Mutational analysis of a minibinder against a MarR family transcriptional regulator

Target, a MarR family DNA-binding regulator from Alphaproteobacteria: MLATLFNTVPALVHDITRQVRYRFDARTRTIGVTRPQWRVLLVIARLDRPSQSEVAELLEVERITLCRMVDRLAEIGLVERRADPADRRVWRLHLTDKALPLIDRLSAIGEELESELLSVLTLEERDTLTDLLTRLRAGMASRDEDSAAADRNRAVA

Starting minibinder, 72 residues: SAEELAKAAVELIQEASERVKEEGPPEDIASDMIEIQAALLRALKRLGFPELYSDFLKYHLEFYDWYERRFQ

In silico complex, binder last:
């Protein structure tokens, strides 16, 4: 029973995630950004000119904390705030040219680690694993929606 | 009470955070503490403890500033 607890799917995913993070963080120390810094940079690159609120939601940090993180990135010339052309009250986050090589290095590190992690699997096994993990994630999202509905019913009663 | 439990959690996390600062930690341990603090802030907001939220947010931002100076 105890061995089963440590070898459950959630426990294995946790161990793998921790190992990947450790290796990623070790490699990113050579490019001169902290973990909060590169998390923000990658989200901006992924979302393409997002608002601060959008980045804060994805990173699950308070808006003012994200604002502080962006201030630091702007001070070192990696991010700029620009007014949204359609609504000048909204600030959009833009990567500067200085940030582009760092994004390339971060992307390369991620690709190297994914290749190393998956090297023990055949291509067919990799596709199956991706499918299974995607299905698990989708199932968890459905349960969260059901819980939110149940909470609303209790609040009404 | 739920507020007393929330206050105890804030005090525990602040104490743990100060020990991390004093021990000269690896970057990954320090950044884990930032994420733990963020999770506590979300819980305090959800559960409706605005004074605890506001006080702990000030601490969290100071801890983040320390982290960036230490590891940048």
């Amino acid at each position: 029973m105890l061995a089963t607890l440590f070898n459950t799917v959630p426990a294995l995913v946790h161990d793998i995630t921790r190992q990947v993070r450790y290796r990623f963080d070790a490699r990113t120390r050579t490019i001169g950004v902290t973990r909060p810094q590169w998390r923000v940079l990658l989200v901006i690159a992924r979302l393409d000119r997002p608002s601060q609120s959008e980045v804060a939601e994805l990173l699950e940090v308070e808006r003012i904390t994200l604002c502080r993180m962006v201030d630091r990135l702007a001070e070192i010339g990696l991010v700029e705030r620009r007014a949204d052309p359609a609504d000048r009250r909204v600030w959009r986050l833009h990567l500067t040219d200085k940030a582009l090589p760092l994004i390339d290095r971060l992307s390369a590190i991620g690709e190297e680690l994914e290749s190393e992690l998956l090297s023990v699997l055949t291509l067919e096994e990799r596709d199956t694993l991706t499918d299974l993990l995607t299905r698990l994630r989708a199932g968890m999202a459905s349960r969260d929606e059901d819980s939110a509905a149940a909470d609303r019913n209790r609040a009404v009663a | 009470s739920a507020e007393e439990l929330a206050k105890a959690a804030v005090e525990l996390i602040q104490e743990a955070s100060e020990r991390v600062k004093e021990e000269g930690p690896p970057e990954d341990i320090a950044s884990d503490m930032i994420e733990i603090q963020a999770a506590l802030l979300r819980a305090l907001k959800r559960l409706g403890f605005p004074e605890l939220y506001s006080d702990f947010l000030k601490y969290h931002l100071e801890f983040y500033d320390w982290y960036e100076r230490r590891f940048q």

The site on the target is rich in arginine, with R21, R29, R35, R39, R68 and R72 all on helices. Target P36, I64, T65 and M69, also helical, offer packing surface, while loops contribute T34 and the acidic E60 and E62. The starting binder meets target R21, R35, R39, E60 and E62 with helix 2, and lays helix 3 against target T34 to Q37 and E62 to M69.

All structures and binding effects here are model predictions, and experiments might show otherwise. Each step mutates the running best, initially the starting design, and its mutations are discarded unless stated to be kept. Target residues are labelled as such; all others belong to the binder.

Step 1. The predicted grip of the L61P/Y64T variant on the target loosens greatly. In helix 3, L61 originally rests on target I64, T65 and R68, and Y64 on target P36, R68 and M69. The variant has no reliable bound pose. Proline probably disturbs the helix while threonine removes aromatic surface, but their effects cannot be separated.

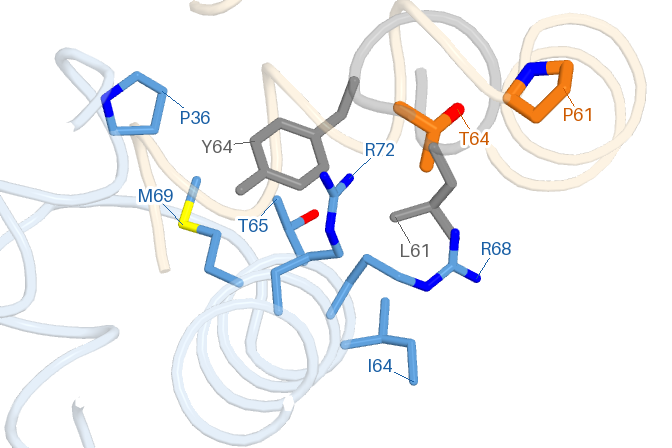
L61P/Y64T overlaid on the earlier pose near target P36, I64, T65, R68 and M69, with old side chains gray, new ones orange and target residues blue. Here and below, any dashes link polar atoms that lie close in one sampled model; the discussion ignores those that don't recur across predictions.

Step 2. The takeaway for L61F/E68D is that predicted binding deteriorates sharply. Before mutation, E68 in helix 3 hydrogen-bonds to target T34 and Q37; afterwards, the binder cannot be placed with confidence. Aspartate may be too short for those bonds, and a rigid ring may fit poorly where L61 meets the target helix.

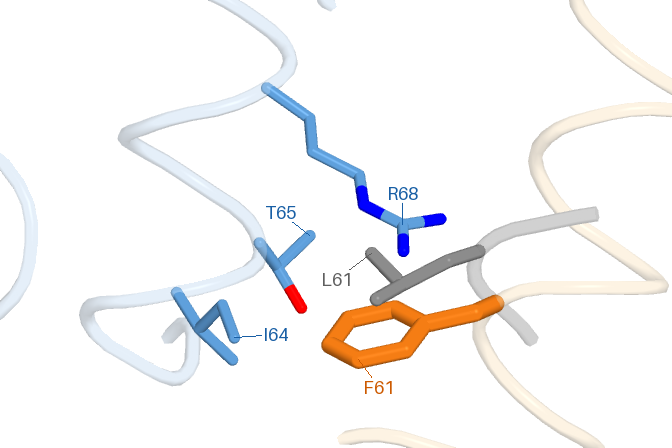
L61F beside target I64, T65 and R68.

Step 3. If R42Y is made, the binder is expected to bind the target worse. R42 in helix 2 lies against target E60 and hydrogen-bonds to its backbone. The tyrosine variant's pose is uncertain, but the result suggests that this acidic loop prefers a flexible, positive donor to a neutral ring.

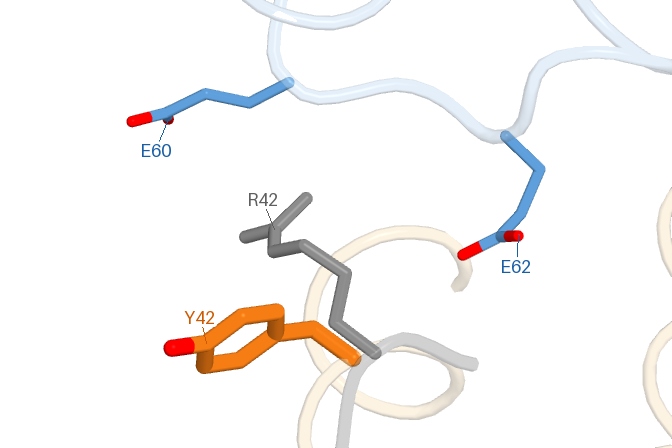
R42Y with target E60 and E62.

Step 4. Against the running best, the E35D/Y53W variant wins on predicted affinity. In helix 2, E35 forms salt bridges with target R35 and R39, whereas D35 only grazes them and target R21. In helix 3, W53 retains packing against target E62 without the tyrosine's hydrogen bond. L57 gains contact with that glutamate, S31 loses its hold on target R21 and R35, and R69 comes near the like-charged target R72. With so much lost, the contacts do not readily explain the gain. Both mutations are kept.

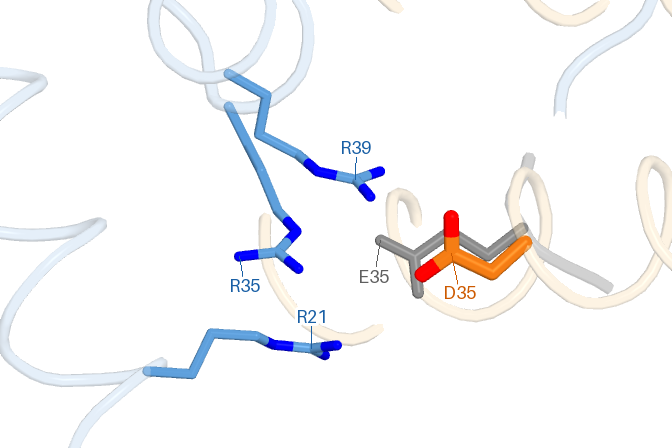
E35D facing target R21, R35 and R39.

Step 5. The modelled grip of the A38S/Y64F variant loosens. Position 38 in helix 2 stays marginal, brushing target E60 and now V61. F64 still lies on target R68 and M69 but leaves target P36, and E68 loses its hydrogen bonds to target T34 and Q37, although E27 gains packing on target T34. The tyrosine hydroxyl may help seat helix 3, but the serine could share responsibility.

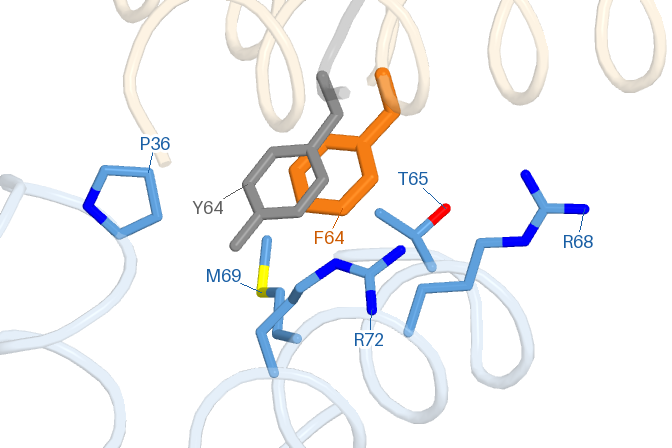
Y64F among target P36, T65, R68, M69 and R72.

Step 6. For D28E/R69N, the takeaway is that predicted binding improves. In helix 2, a backbone hydrogen bond between D28 and target R21 gives way to a salt bridge from the longer E28 to target R29. In helix 3, N69 hydrogen-bonds to target R72, where R69 had brought like charges together. Added attraction, relieved repulsion or both may account for the gain, and the pair is carried forward.

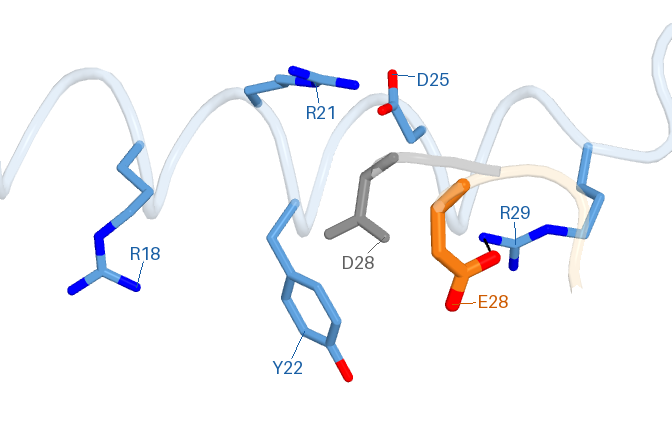
D28E near target R21, Y22, D25 and R29.

Step 7. If K45N/L57Y is made, the binder is predicted to bind far worse. K45 in helix 2 forms a salt bridge with target E62, and L57 in helix 3 nestles against target E62 and I64. No dependable pose emerges for the variant. Asparagine gives up the charge pairing, and tyrosine may crowd the leucine's space.

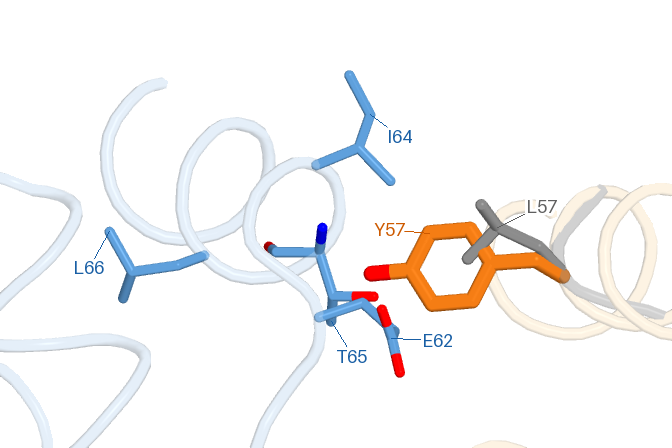
L57Y overlaid on the earlier pose beside target E62, I64, T65 and L66.

Step 8. Against the running best, the D35K variant loses heavily on computed affinity. D35 makes only glancing contact with target R21, R35 and R39, yet lysine leaves the binding mode unresolved. Repulsion from these arginines is the likely cause, since charge acts even without close contact.

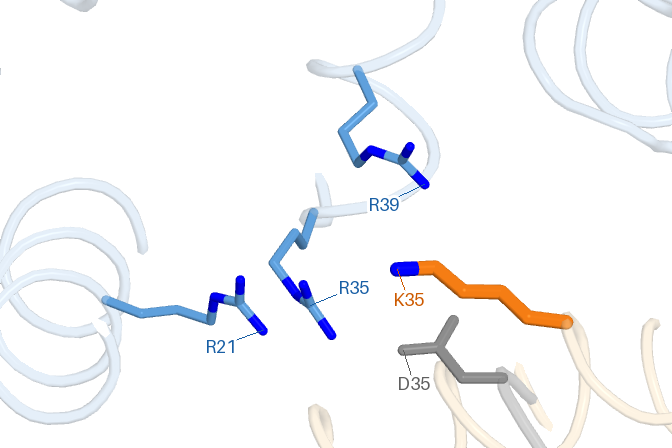
D35K with target R21, R35 and R39.

Step 9. The predicted grip of the E27R/Y67N variant loosens severely. E27 in helix 2 sits at the fringe of target R29, T34 and R35, while Y67 in helix 3 covers target T34 and P36. The variant cannot be positioned reliably. A positive charge near arginines and the loss of a packing ring are both plausible causes.

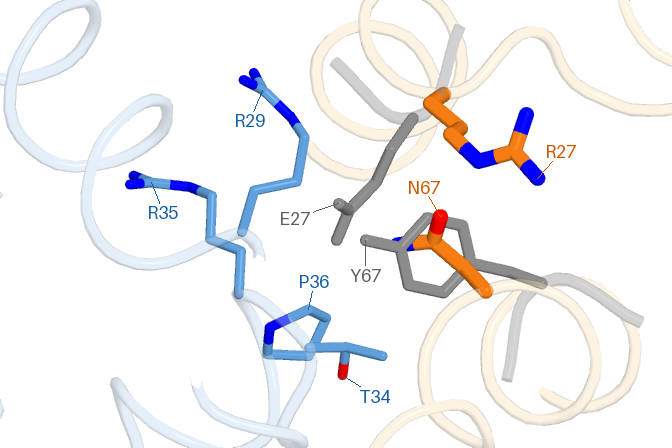
E27R/Y67N overlaid on the earlier pose near target R29, T34, R35 and P36.

Step 10. The takeaway for S31K is that modelled binding deteriorates greatly. S31 in helix 2 just skims target R21 and R35, and with lysine there is no convincing complex. As in step 8, added positive charge faces arginines, though the extra bulk may also matter.

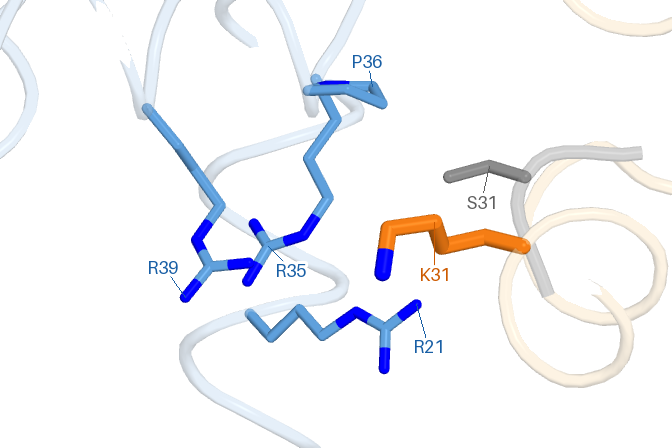
S31K beside target R21, R35, P36 and R39.

Step 11. With Y67W/E68L, the binder is expected to bind far worse. Y67 rests on target T34 and P36, while E68 hydrogen-bonds to target T34 and Q37 and leans on target R72. The new contacts are unknown because the pose is doubtful. Leucine's side chain cannot form those bonds, and tryptophan may be too large.

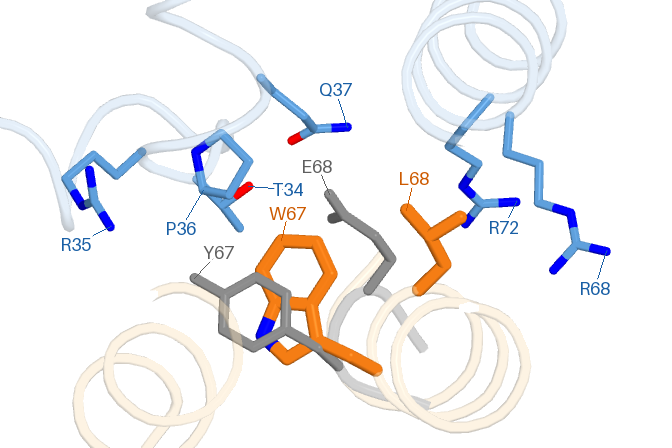
Y67W/E68L with target T34, P36, Q37 and R72.

Step 12. Against the running best, the I34F variant wins on predicted affinity. I34 in helix 2 has no consistent contact with the target, whereas F34 reaches target T65, and S31 gains a hydrogen bond to target R35. The larger ring appears to fill space that isoleucine leaves empty. I34F is kept.

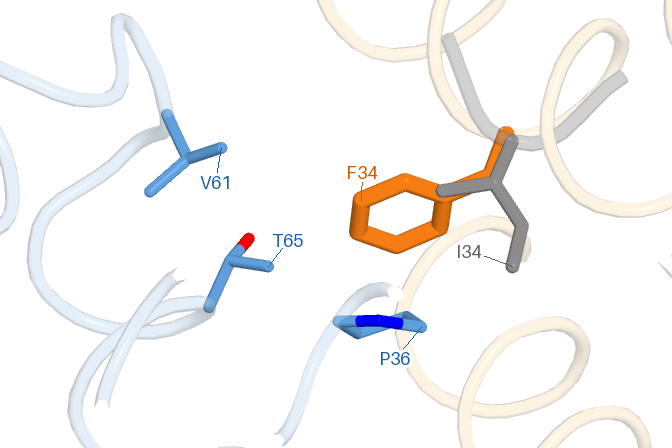
I34F near target P36, V61 and T65.

Step 13. The computed grip of the D32R/D65G variant loosens drastically. D32 in helix 2 forms a salt bridge with target R21, and D65 in helix 3 pairs with target R68 and R72. The variant lacks a trustworthy pose. Removing both acids probably costs attraction; arginine may add repulsion, and glycine may weaken the helix.

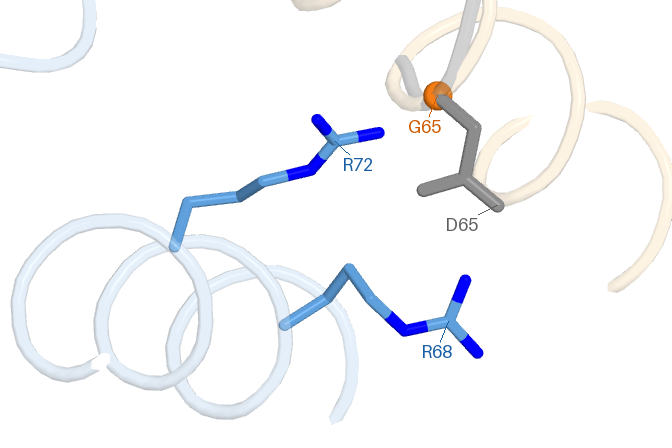
D65G overlaid on the earlier pose beside target R68 and R72.

Step 14. For F34L/Q72M, the takeaway is that predicted binding deteriorates. L34 gives up the ring's packing on target T65 and merely brushes target P36, and the bond from S31 to target R35 disappears. At the binder's C-terminus, M72 replaces a hydrogen bond to target Q37 with faint contacts around target G32 to Q37. The result agrees with a benefit from F34, although either mutation could contribute.

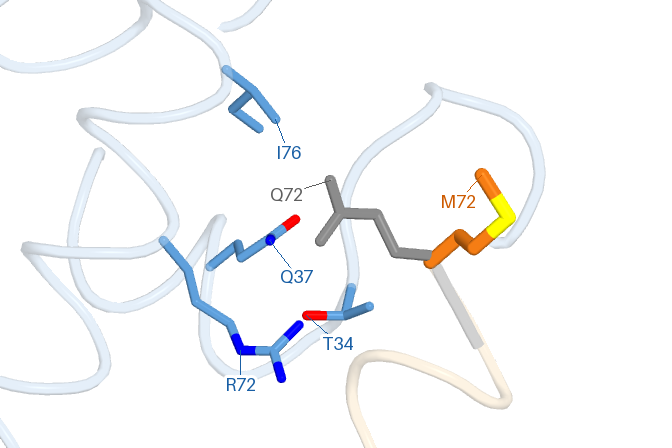
Q72M with target T34, Q37, R72 and I76.

Step 15. If F71E is made, the binder is predicted to bind worse. Both side chains, at the end of helix 3, scarcely reach target T34, so direct contacts do not explain the result. Elsewhere, S31 gains packing on target R35 and F34 on target M69, but target R72 loses its packing with Y64 and its backbone hydrogen bond with D65. A small shift of helix 3 is possible.

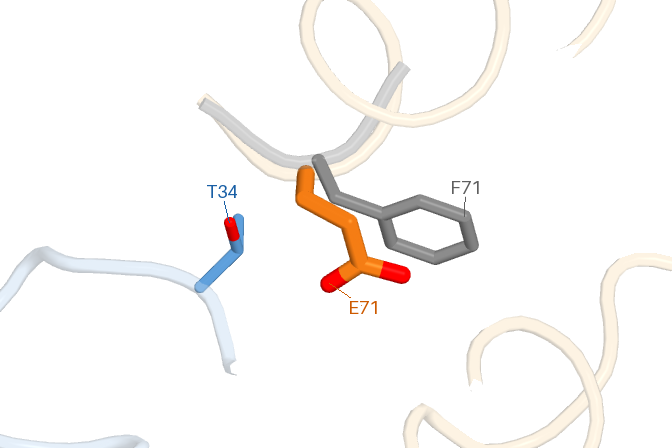
F71E next to target T34.

Step 16. Against the running best, the D65W variant loses on modelled affinity. The salt bridges from D65 to target R68 and R72 vanish, and W65 finds no lasting contact. Y64 and E68 also cease to lie against target R72. New contacts from F34 to target M69 and from Q72 to target R72 apparently fail to compensate, suggesting that these arginines favor an acid over a large ring.

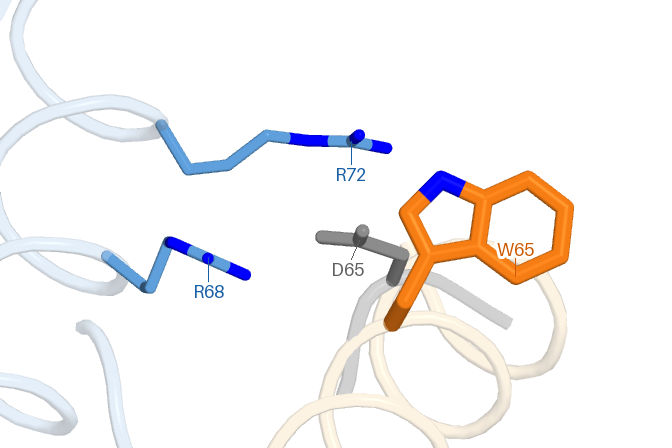
D65W facing target R68 and R72.

Step 17. The predicted grip of the D35F/K45L variant loosens greatly. In the running best, D35 now forms a salt bridge with target R35, as K45 does with target E62. The variant settles into no clear pose, plausibly because hydrophobic side chains leave these target charges without their partners.

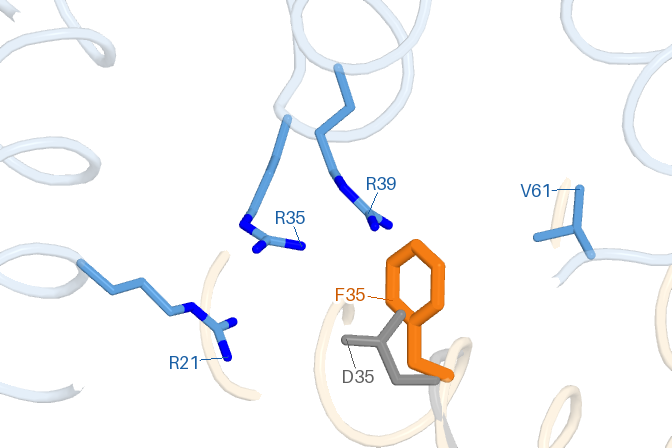
D35F overlaid on the earlier pose near target R21, R35, R39 and V61.

Step 18. The takeaway for F34P/L41Q is that computed binding deteriorates sharply. Within helix 2, F34 sits against target T65 and L41 against target E62; the variant's placement is unreliable. Proline removes the ring and may kink the helix, while glutamine may pack less well than leucine.

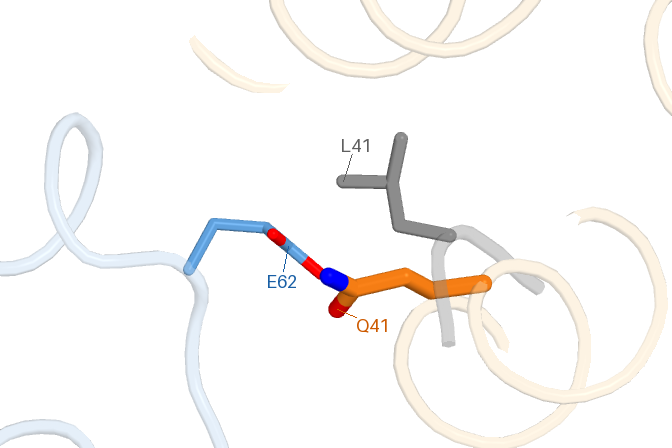
L41Q overlaid on the earlier pose beside target E62.

Step 19. If L61Y/Q72L is made, the binder is expected to bind far worse. Y61 keeps contact with target R68 but loses target I64 and T65, and L72 trades the hydrogen bond to target Q37 for packing on target T34. F34 gains target M69, while Y64 packing and the D65 backbone bond to target R72 are lost. Together with step 2, this suggests that rings fit position 61 poorly, although neither step isolates that mutation.

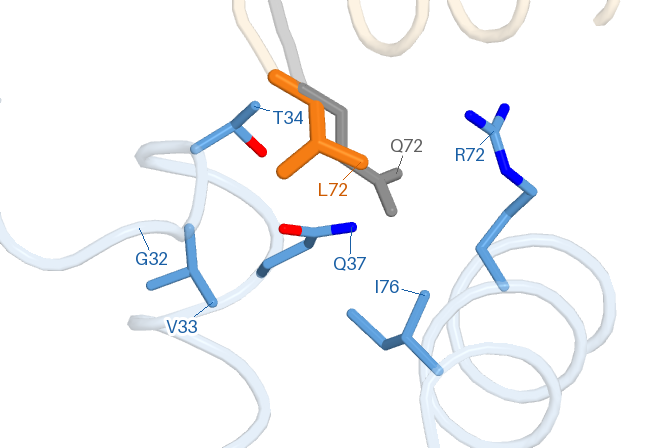
Q72L among target G32, V33, T34, Q37 and R72.

The overall best design carries D28E/I34F/E35D/Y53W/R69N, from steps 4, 6 and 12. It is predicted to bind far better than the start, with a confidently modelled interface.

Final sequence: SAEELAKAAVELIQEASERVKEEGPPEEIASDMFDIQAALLRALKRLGFPELWSDFLKYHLEFYDWYENRFQ

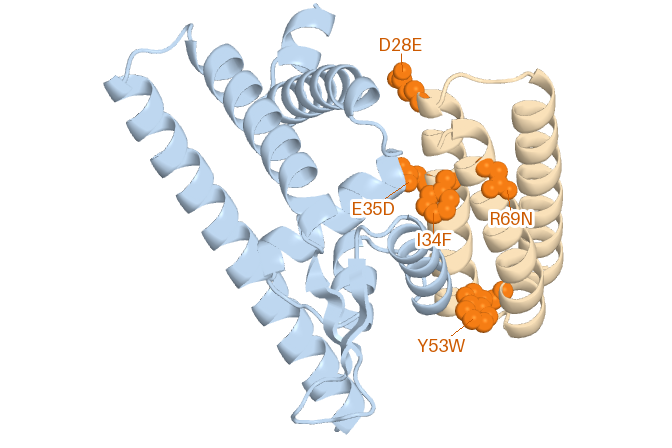
The final complex, with the target pale blue, the binder pale orange and side chains that differ from the start as orange spheres.

For this target, the predictions favor a binder that matches local charge. Acids at binder positions 28, 32, 35 and 65 meet target R29, R21, R35 and the R68 and R72 pair, respectively, while R42 and K45 face the acidic loop at target E60 and E62. Packing comes from F34, L41, W53, L57, H60, L61, Y64 and Y67, a mixture of rings and leucines spread over target T34, P36 and E62 to M69. Polar side chains complete the interface: S31 bonds to target R35, E68 to target T34 and Q37, N69 to target R72, and Q72 to target Q37. Single mutations support S31, F34, D35, R42, D65 and the peripheral F71 over the alternatives tested alone; the other preferences rest on paired mutations or contacts only.

The predictions argue against lysine at binder positions 31 and 35, and against replacing salt-bridging or hydrogen-bonding residues at 35, 45, 65, 68 and 72 with hydrophobic ones. With less certainty about the individual mutations, they also disfavor proline or glycine in the contacting helices, aromatic rings in place of L57 or L61, and loss of the tyrosines at 64 and 67.